The site studied here presented a mixed chemical problem: acidic side chains, arginines and exposed hydrophobic groups lay close together across a set of strands and loops, so a binder had to cover the nonpolar surface while satisfying the charges around it. The target was a PRC-barrel domain-containing protein from Geodermatophilaceae, possibly represented by a single domain, and the binder was a 124-residue nanobody. All structures and binding effects described here were computational predictions, not measurements.

Target sequence: MTADFWNFRDFRPVSAGDIDLSGFEVMGRDGSIGVVDKATNKVSASYLVVDTGDWRPHHQVILPAFTVERMDSEGRVVFVDRTRKEIEDAPDVTRAEMRAARFKDRLSGYYHGLYDTGL

Starting nanobody sequence: QVQLVESGGGLVQTGDSLRLSCAASGRTISTYLMGWFRQAPGKERELVAAINSGGSATYYADFAKGRFTISRDNAKNMLYLRMSSLKPEDTAVYYCAAFDVSPSYSPRGRKSYWGQGTQVTVSS

Here is the predicted structure of the unmutated complex.
Amino acid sequence: MTADFWNFRDFRPVSAGDIDLSGFEVMGRDGSIGVVDKATNKVSASYLVVDTGDWRPHHQVILPAFTVERMDSEGRVVFVDRTRKEIEDAPDVTRAEMRAARFKDRLSGYYHGLYDTGL
Amino acid sequence: QVQLVESGGGLVQTGDSLRLSCAASGRTISTYLMGWFRQAPGKERELVAAINSGGSATYYADFAKGRFTISRDNAKNMLYLRMSSLKPEDTAVYYCAAFDVSPSYSPRGRKSYWGQGTQVTVSS
Repeated sequence: MTADFWNFRDFRPVSAGDIDLSGFEVMGRDGSIGVVDKATNKVSASYLVVDTGDWRPHHQVILPAFTVERMDSEGRVVFVDRTRKEIEDAPDVTRAEMRAARFKDRLSGYYHGLYDTGL
Repeated sequence: QVQLVESGGGLVQTGDSLRLSCAASGRTISTYLMGWFRQAPGKERELVAAINSGGSATYYADFAKGRFTISRDNAKNMLYLRMSSLKPEDTAVYYCAAFDVSPSYSPRGRKSYWGQGTQVTVSS
């Protein structure tokens, strides 16, 4: 019932685990979010690390895999169903927390609010 | 440098069709992800449609599905948006955008390019 934010949606015939997403453009509902630095594709631990570029210089964000609504591997782009502001408002994750993968609980709480309201 | 210039906007009536064009210059856009965005007064900009470099895949926002068609002509360095069954809520400035998604381009230096927009106004 509650969305599992840490697994990719079903993109058949393509599996996200079969594709290196590094370098893919991340397109949100209102414009580019940035470029994938790396992606982790493990059951209940899947997410993107995204370099945000010029709207948040020198910064990375964590996007739970479920935010990806569509993937175009040939076009090297993933589409997420959130806006820049929604992603910007997510809890900050330090580089130490990223390296230790200690961020799921805080981000789950935040994203639950967005998806639960139907937005 | 890529310069994008939109054209084809105007005042039309509910139910009409319009074709927007985006002419690119400075560089070929053949390797770029291209998109149309729109922004109505008092609202945030939103993606309307996107098309990959080869034209093999398109993405449409829910409000555009079935009514709008994005296409590109790489030989002419052009992007198009055919809009049909227009409604007053489609009134907005429409922007063409280009995103370099090539594997050889550095993620940290990657830029997007935007046109100045063309006004579409749909009257009742």

Residues were numbered sequentially along each chain, not by an antibody scheme. In the starting model, the binder's CDR2 lay along target Glu69 to Glu74, and CDR3 covered the region around target Glu25 and Val35. Framework residues Phe37, Arg45 and Leu47 met the target segment from Met27 to Gly31. Each candidate was made from, and compared with, the best design so far, called the template.

The combination T58K, Y59S, P103D and R110A was predicted to weaken binding severely, and no reliable complex emerged. In CDR2, Thr58 had formed a backbone hydrogen bond with target Arg70, while Tyr59 had hydrogen-bonded to Glu69 and rested against Phe79. In CDR3, Pro103 had contacted target Arg76, and Arg110 had formed a salt bridge with Glu25, donated a hydrogen bond to the Gly23 backbone and lain against Val35. Losing the aromatic ring and the arginine was a plausible cause, but no single mutation could be blamed.

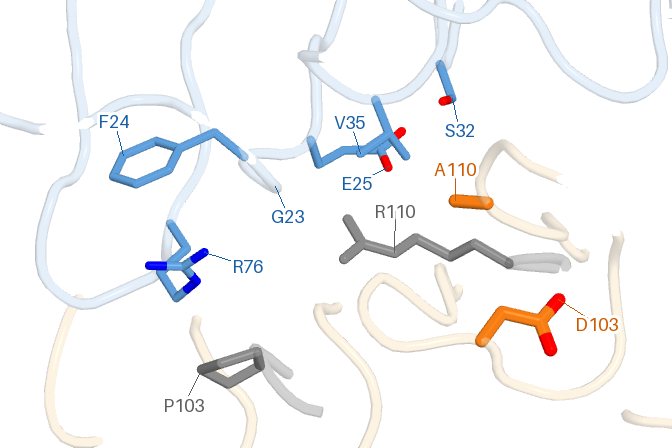
R110A and P103D near target Gly23, Glu25, Val35 and Arg76, with old side chains in gray, new ones in orange and target residues in blue. These views use one predicted model apiece and draw its polar contacts as dashes; the discussion ignores those that don't recur across predictions.

Computationally, the binder carrying F99M, P103I, R108L and R110P, all in CDR3, bound far less favorably than the template and found no dependable orientation. Phe99 had covered target Met27 and Ser32, whereas Arg108 had only grazed Asp51 and His58. Proline at 110 could not supply the charge that had paired with target Glu25 and may also have distorted the loop, although its effect was not separable from the others.

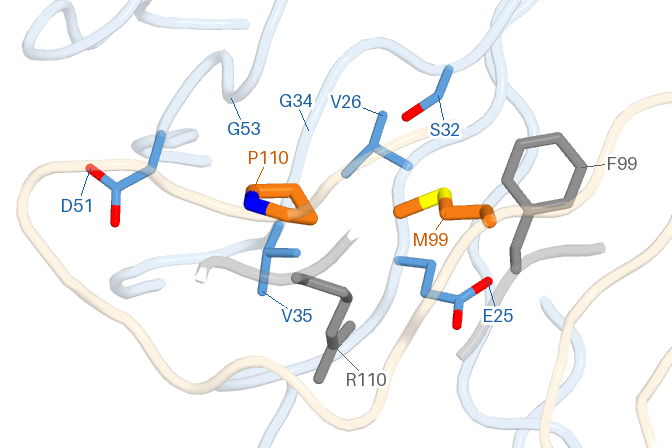
R110P and F99M near target Glu25, Ser32 and Val35.

For S56Y, the model indicated greatly impaired binding, again without a trustworthy complex. Ser56 in CDR2 had hydrogen-bonded to Glu74 in a target loop. Tyrosine also has a hydroxyl but holds it at the far end of a bulky ring, so the position probably lacked room for it.

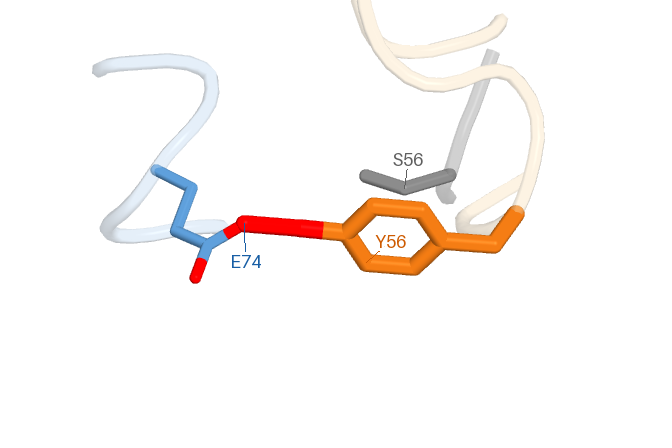
S56Y beside target Glu74.

According to the structural model, N52H, Y59L, P103Y and R108K together decreased binding sharply, leaving the binder's placement unresolved. Asn52 in CDR2 had hydrogen-bonded to target Asp72, a geometry that histidine might not reproduce, and leucine lacked the hydroxyl that Tyr59 had offered to Glu69. The two CDR3 mutations, which replaced residues facing target Arg76 and His58, could also have contributed.

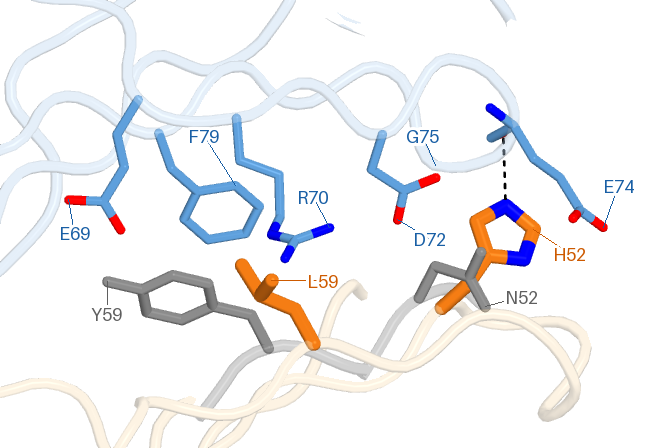
Y59L and N52H near target Glu69, Arg70, Asp72 and Phe79.

The D100V variant's predicted grip on the target was much looser than before, and no credible arrangement was obtained. Asp100 in CDR3 had made only marginal contact with target Glu25, so its contacts did not explain the loss. It may have helped to hold the loop in shape.

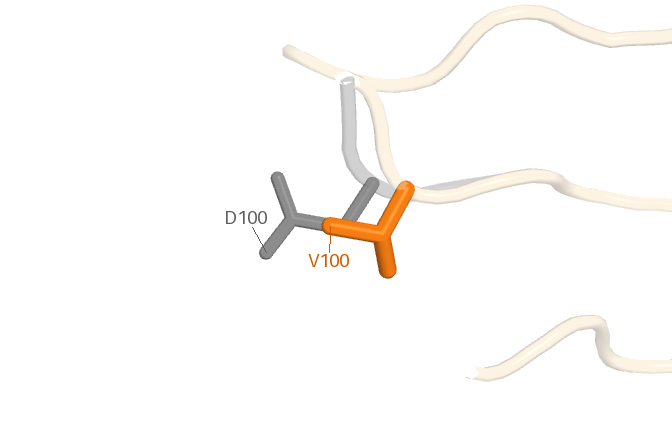
D100V, with no target residue close enough to be drawn.

A57P, F99L, V101M and S102Y were evaluated together, and this binder was predicted to bind about as strongly as the template. Its position on the target shifted. Leu99 lay against target Glu25 instead of Met27 and Ser32, while Met101 only brushed Glu25, Gly75 and Arg76, giving up the closer packing and backbone hydrogen bond of Val101. Pro57 and Tyr102 made no persistent contact. Binder Thr58 gained contact with target Asp72, but Ser56, Pro103 and Pro107 lost their partners. The rearrangement brought no net advantage and was not retained.

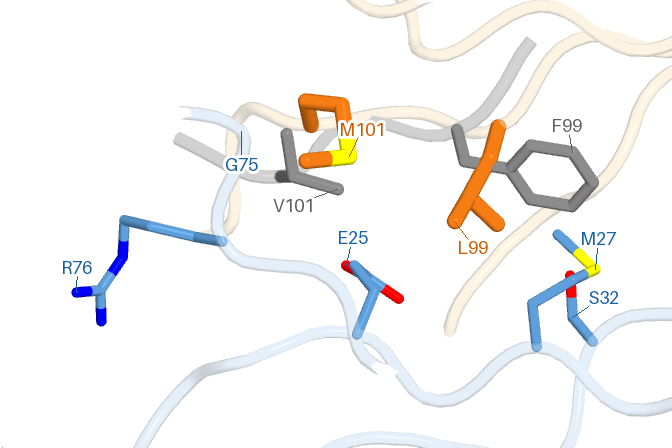
V101M and F99L near target Glu25, Met27, Ser32 and Arg76.

L33W was predicted to weaken binding drastically, and the complex could no longer be modelled with confidence. Leu33 in CDR1 had made a hydrophobic contact with Val77 on a target strand. The much larger indole probably did not suit the shape of that space.

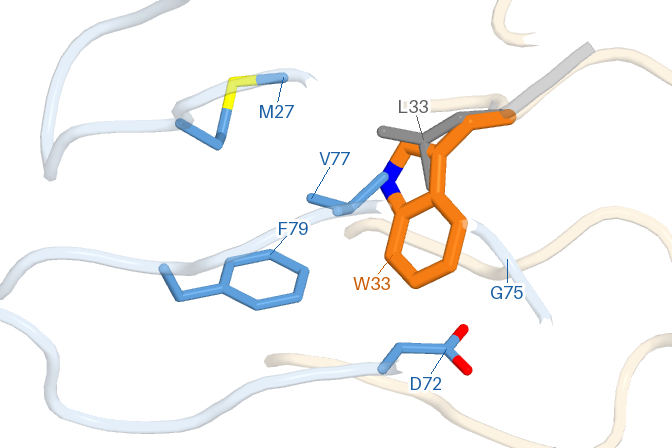
L33W near target Met27, Val77 and Phe79.

Computationally, the binder carrying N52T, Y59E, P103M and R110Q compared very unfavorably with the template and had no well-defined placement. Threonine may have been too short to reach target Asp72, glutamate at 59 would have set a negative charge beside Glu69, and glutamine at 110 could not form a salt bridge with Glu25. Pro103, the partner of target Arg76, was replaced too, and the individual effects remained unresolved.

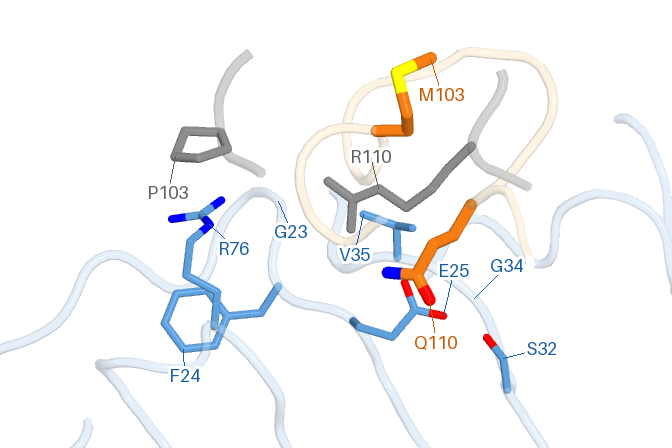
R110Q and P103M, with the variant laid onto the earlier design's pose, near target Gly23, Glu25, Val35 and Arg76.

For S112H, the model indicated improved binding. Ser112 in CDR3 had made no lasting contact, whereas the longer histidine hydrogen-bonded to target Glu25. The gain probably came from giving this carboxylate another donor while leaving Arg110 in place. This candidate became the template.

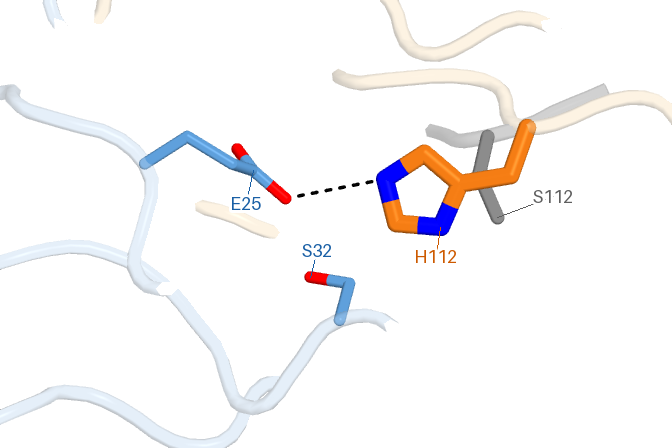
S112H near target Glu25 and Ser32.

According to the structural model, R108K left binding essentially unaffected. In the new template, Arg108 hydrogen-bonded to target His58, while lysine kept the charge but found no stable partner. That bond apparently contributed little, and the template was kept.

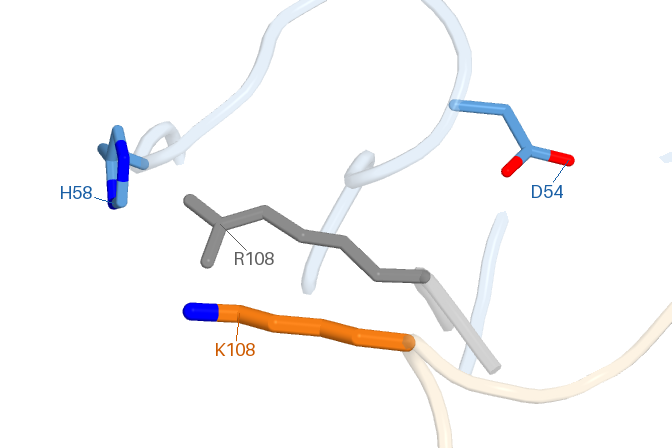
R108K near target Asp54 and His58.

The S53G variant's modelled grip was no tighter or looser than before. Neither serine nor glycine at this CDR2 position engaged the target consistently, which fitted the lack of effect. The template was unchanged.

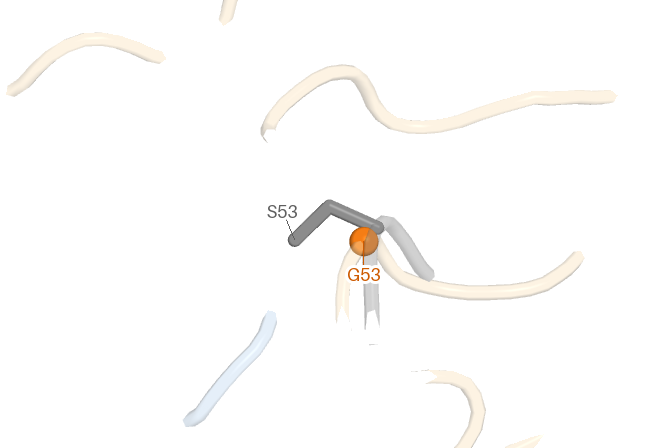
S53G, with no target residue within drawing range.

L33I was evaluated next, and this binder was predicted to bind far more weakly than the template. Isoleucine contacted target Val77 just as leucine had, so the contacts offered no explanation. Because both a larger residue and an isomer had fared badly, the position appeared to depend on leucine's particular shape, beyond hydrophobicity alone.

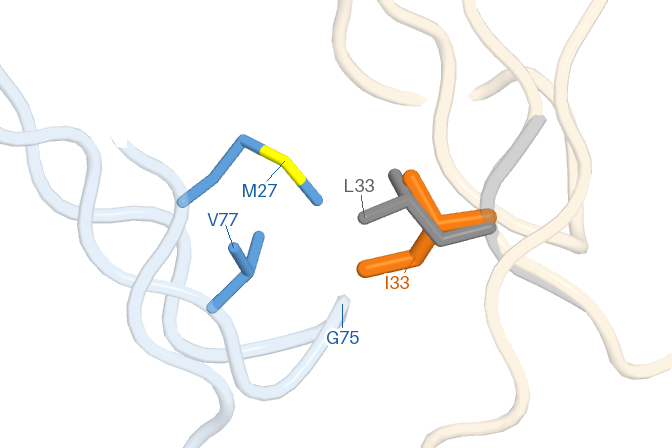
L33I near target Met27, Gly75 and Val77.

The combination S53G, V101I, S102D and P107A was predicted to improve binding. Binder Gly53 and Asp102 stayed clear of the target, and Ile101 lay against Glu25 as valine had. Ala107 kept proline's contact with target Val35 and added Asp51. Its neighbor Arg108 now rested on target Gly53 and formed a salt bridge with Asp54. Arg110 no longer sat near the like charge of target Arg76, although the Pro103 contact with Arg76 and the His112 bond to Glu25 were lost. Removing the proline may have let CDR3 settle against the acidic target loop, but that mutation was not tested alone. All four were carried into the new template.

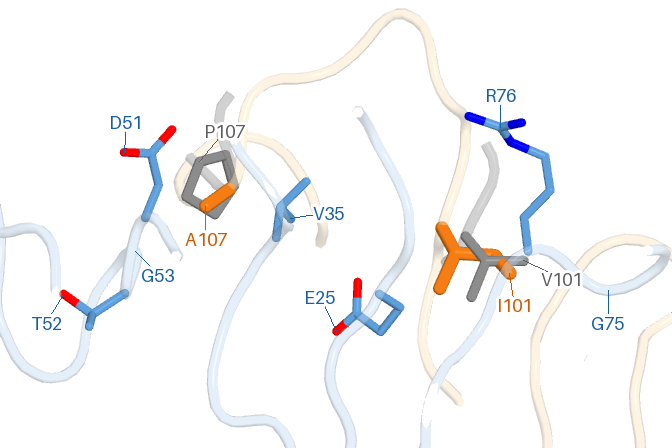
P107A and V101I near target Glu25, Val35, Asp51 and Arg76.

Computationally, the binder carrying R110L bound much less favorably than the template. Leucine still touched target Glu25 and Val35 but could form neither the salt bridge nor the hydrogen bond to the Gly23 backbone. Binder Phe37, Asn52 and Phe99 also lost contacts with target Asp30, Gly75 and Ser32, respectively, and a restored bond between His112 and Glu25 did not compensate. This single mutation pointed to the importance of the guanidinium group, consistent with the earlier candidates that had placed alanine, proline or glutamine here.

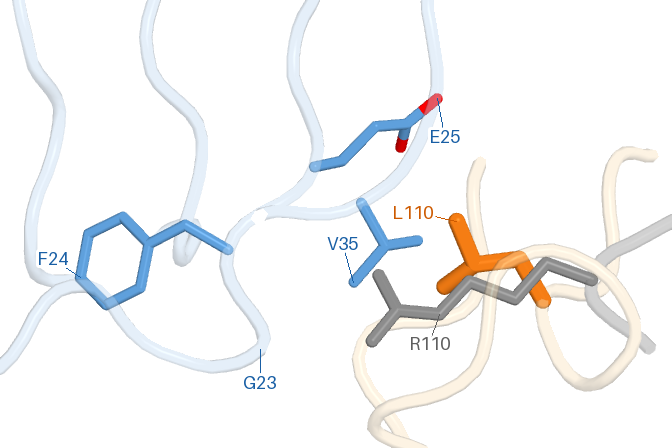
R110L near target Gly23, Phe24, Glu25 and Val35.

For G53S, S56T, I101V and Y105K together, the model indicated essentially unaltered binding, and the template was kept. Thr56 preserved the hydrogen bond to target Glu74 and added packing against it, suggesting that a small hydroxyl residue fitted where tyrosine had not. Val101 still met target Glu25, Pro103 regained Arg76, and positions 53 and 105 made no sustained contact. Since this candidate reversed S53G and V101I without evident cost, the earlier gain more likely arose from P107A, S102D or both.

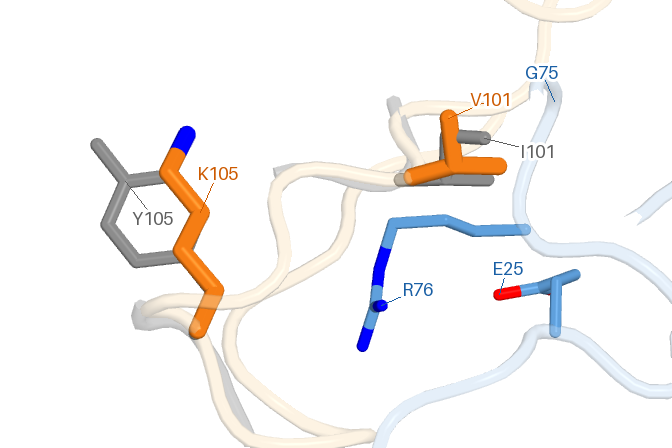
I101V and Y105K near target Glu25, Gly75 and Arg76.

According to the structural model, G54S left binding about the same. Binder Gly54 in CDR2 had no regular partner, and serine added a hydrogen bond to target Glu74. An extra bond to a carboxylate already engaged by Ser56 may have done little more than replace one with water. The mutation was not adopted.

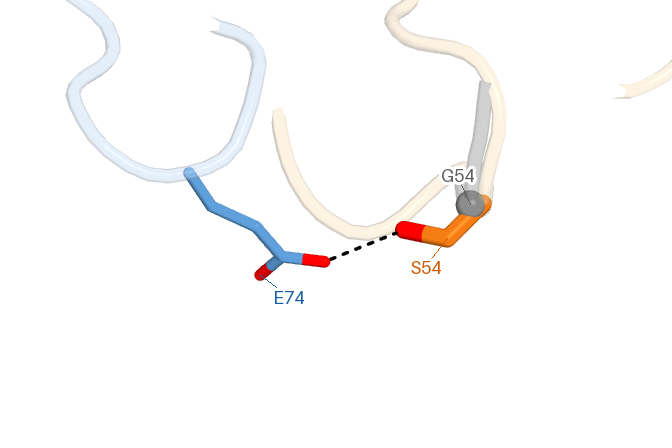
G54S beside target Glu74.

The best design overall therefore carried S53G, V101I, S102D, P107A and S112H. It was predicted to bind far better than the starting nanobody, and its interface was modelled with confidence.

Final nanobody sequence: QVQLVESGGGLVQTGDSLRLSCAASGRTISTYLMGWFRQAPGKERELVAAINGGGSATYYADFAKGRFTISRDNAKNMLYLRMSSLKPEDTAVYYCAAFDIDPSYSARGRKHYWGQGTQVTVSS

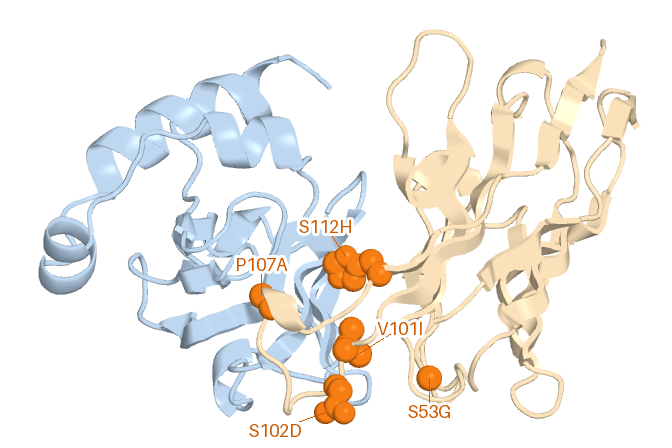
The whole final complex, with the target in pale blue, the binder in pale orange and the side chains that differ from the start as orange spheres.

Taken together, the predictions favored a binder that combined closely fitted hydrophobic contacts with donors and positive charges aimed at the target's carboxylates. The clearest preferences were for leucine at binder position 33, against target Val77, and arginine at 110, engaging Glu25 and the Gly23 backbone. Aspartate at 100 also mattered despite its scant contact. In CDR2, a small hydroxyl residue at 56 suited target Glu74. Asn52, Thr58 and Tyr59 held target Asp72, Arg70 and Glu69, and appeared worth preserving, although they were only changed in groups. Binder Phe37, Arg45, Leu47 and Ala50, which were never varied, covered the target's Arg29 to Gly31 segment and Phe79.

The predicted gains came with changes in CDR3: histidine at 112, whose bond to target Glu25 did not persist in the final model, and the set that placed alanine at 107 and brought Arg108 to target Asp54. Phenylalanine at 99 and valine or isoleucine at 101 supplied packing, while binder positions 53 and 54 tolerated either glycine or serine. The predictions disfavored tryptophan or isoleucine at 33, a bulky ring at 56, valine at 100 and loss of the charge at 110, and an added hydrogen bond did not by itself ensure a better design.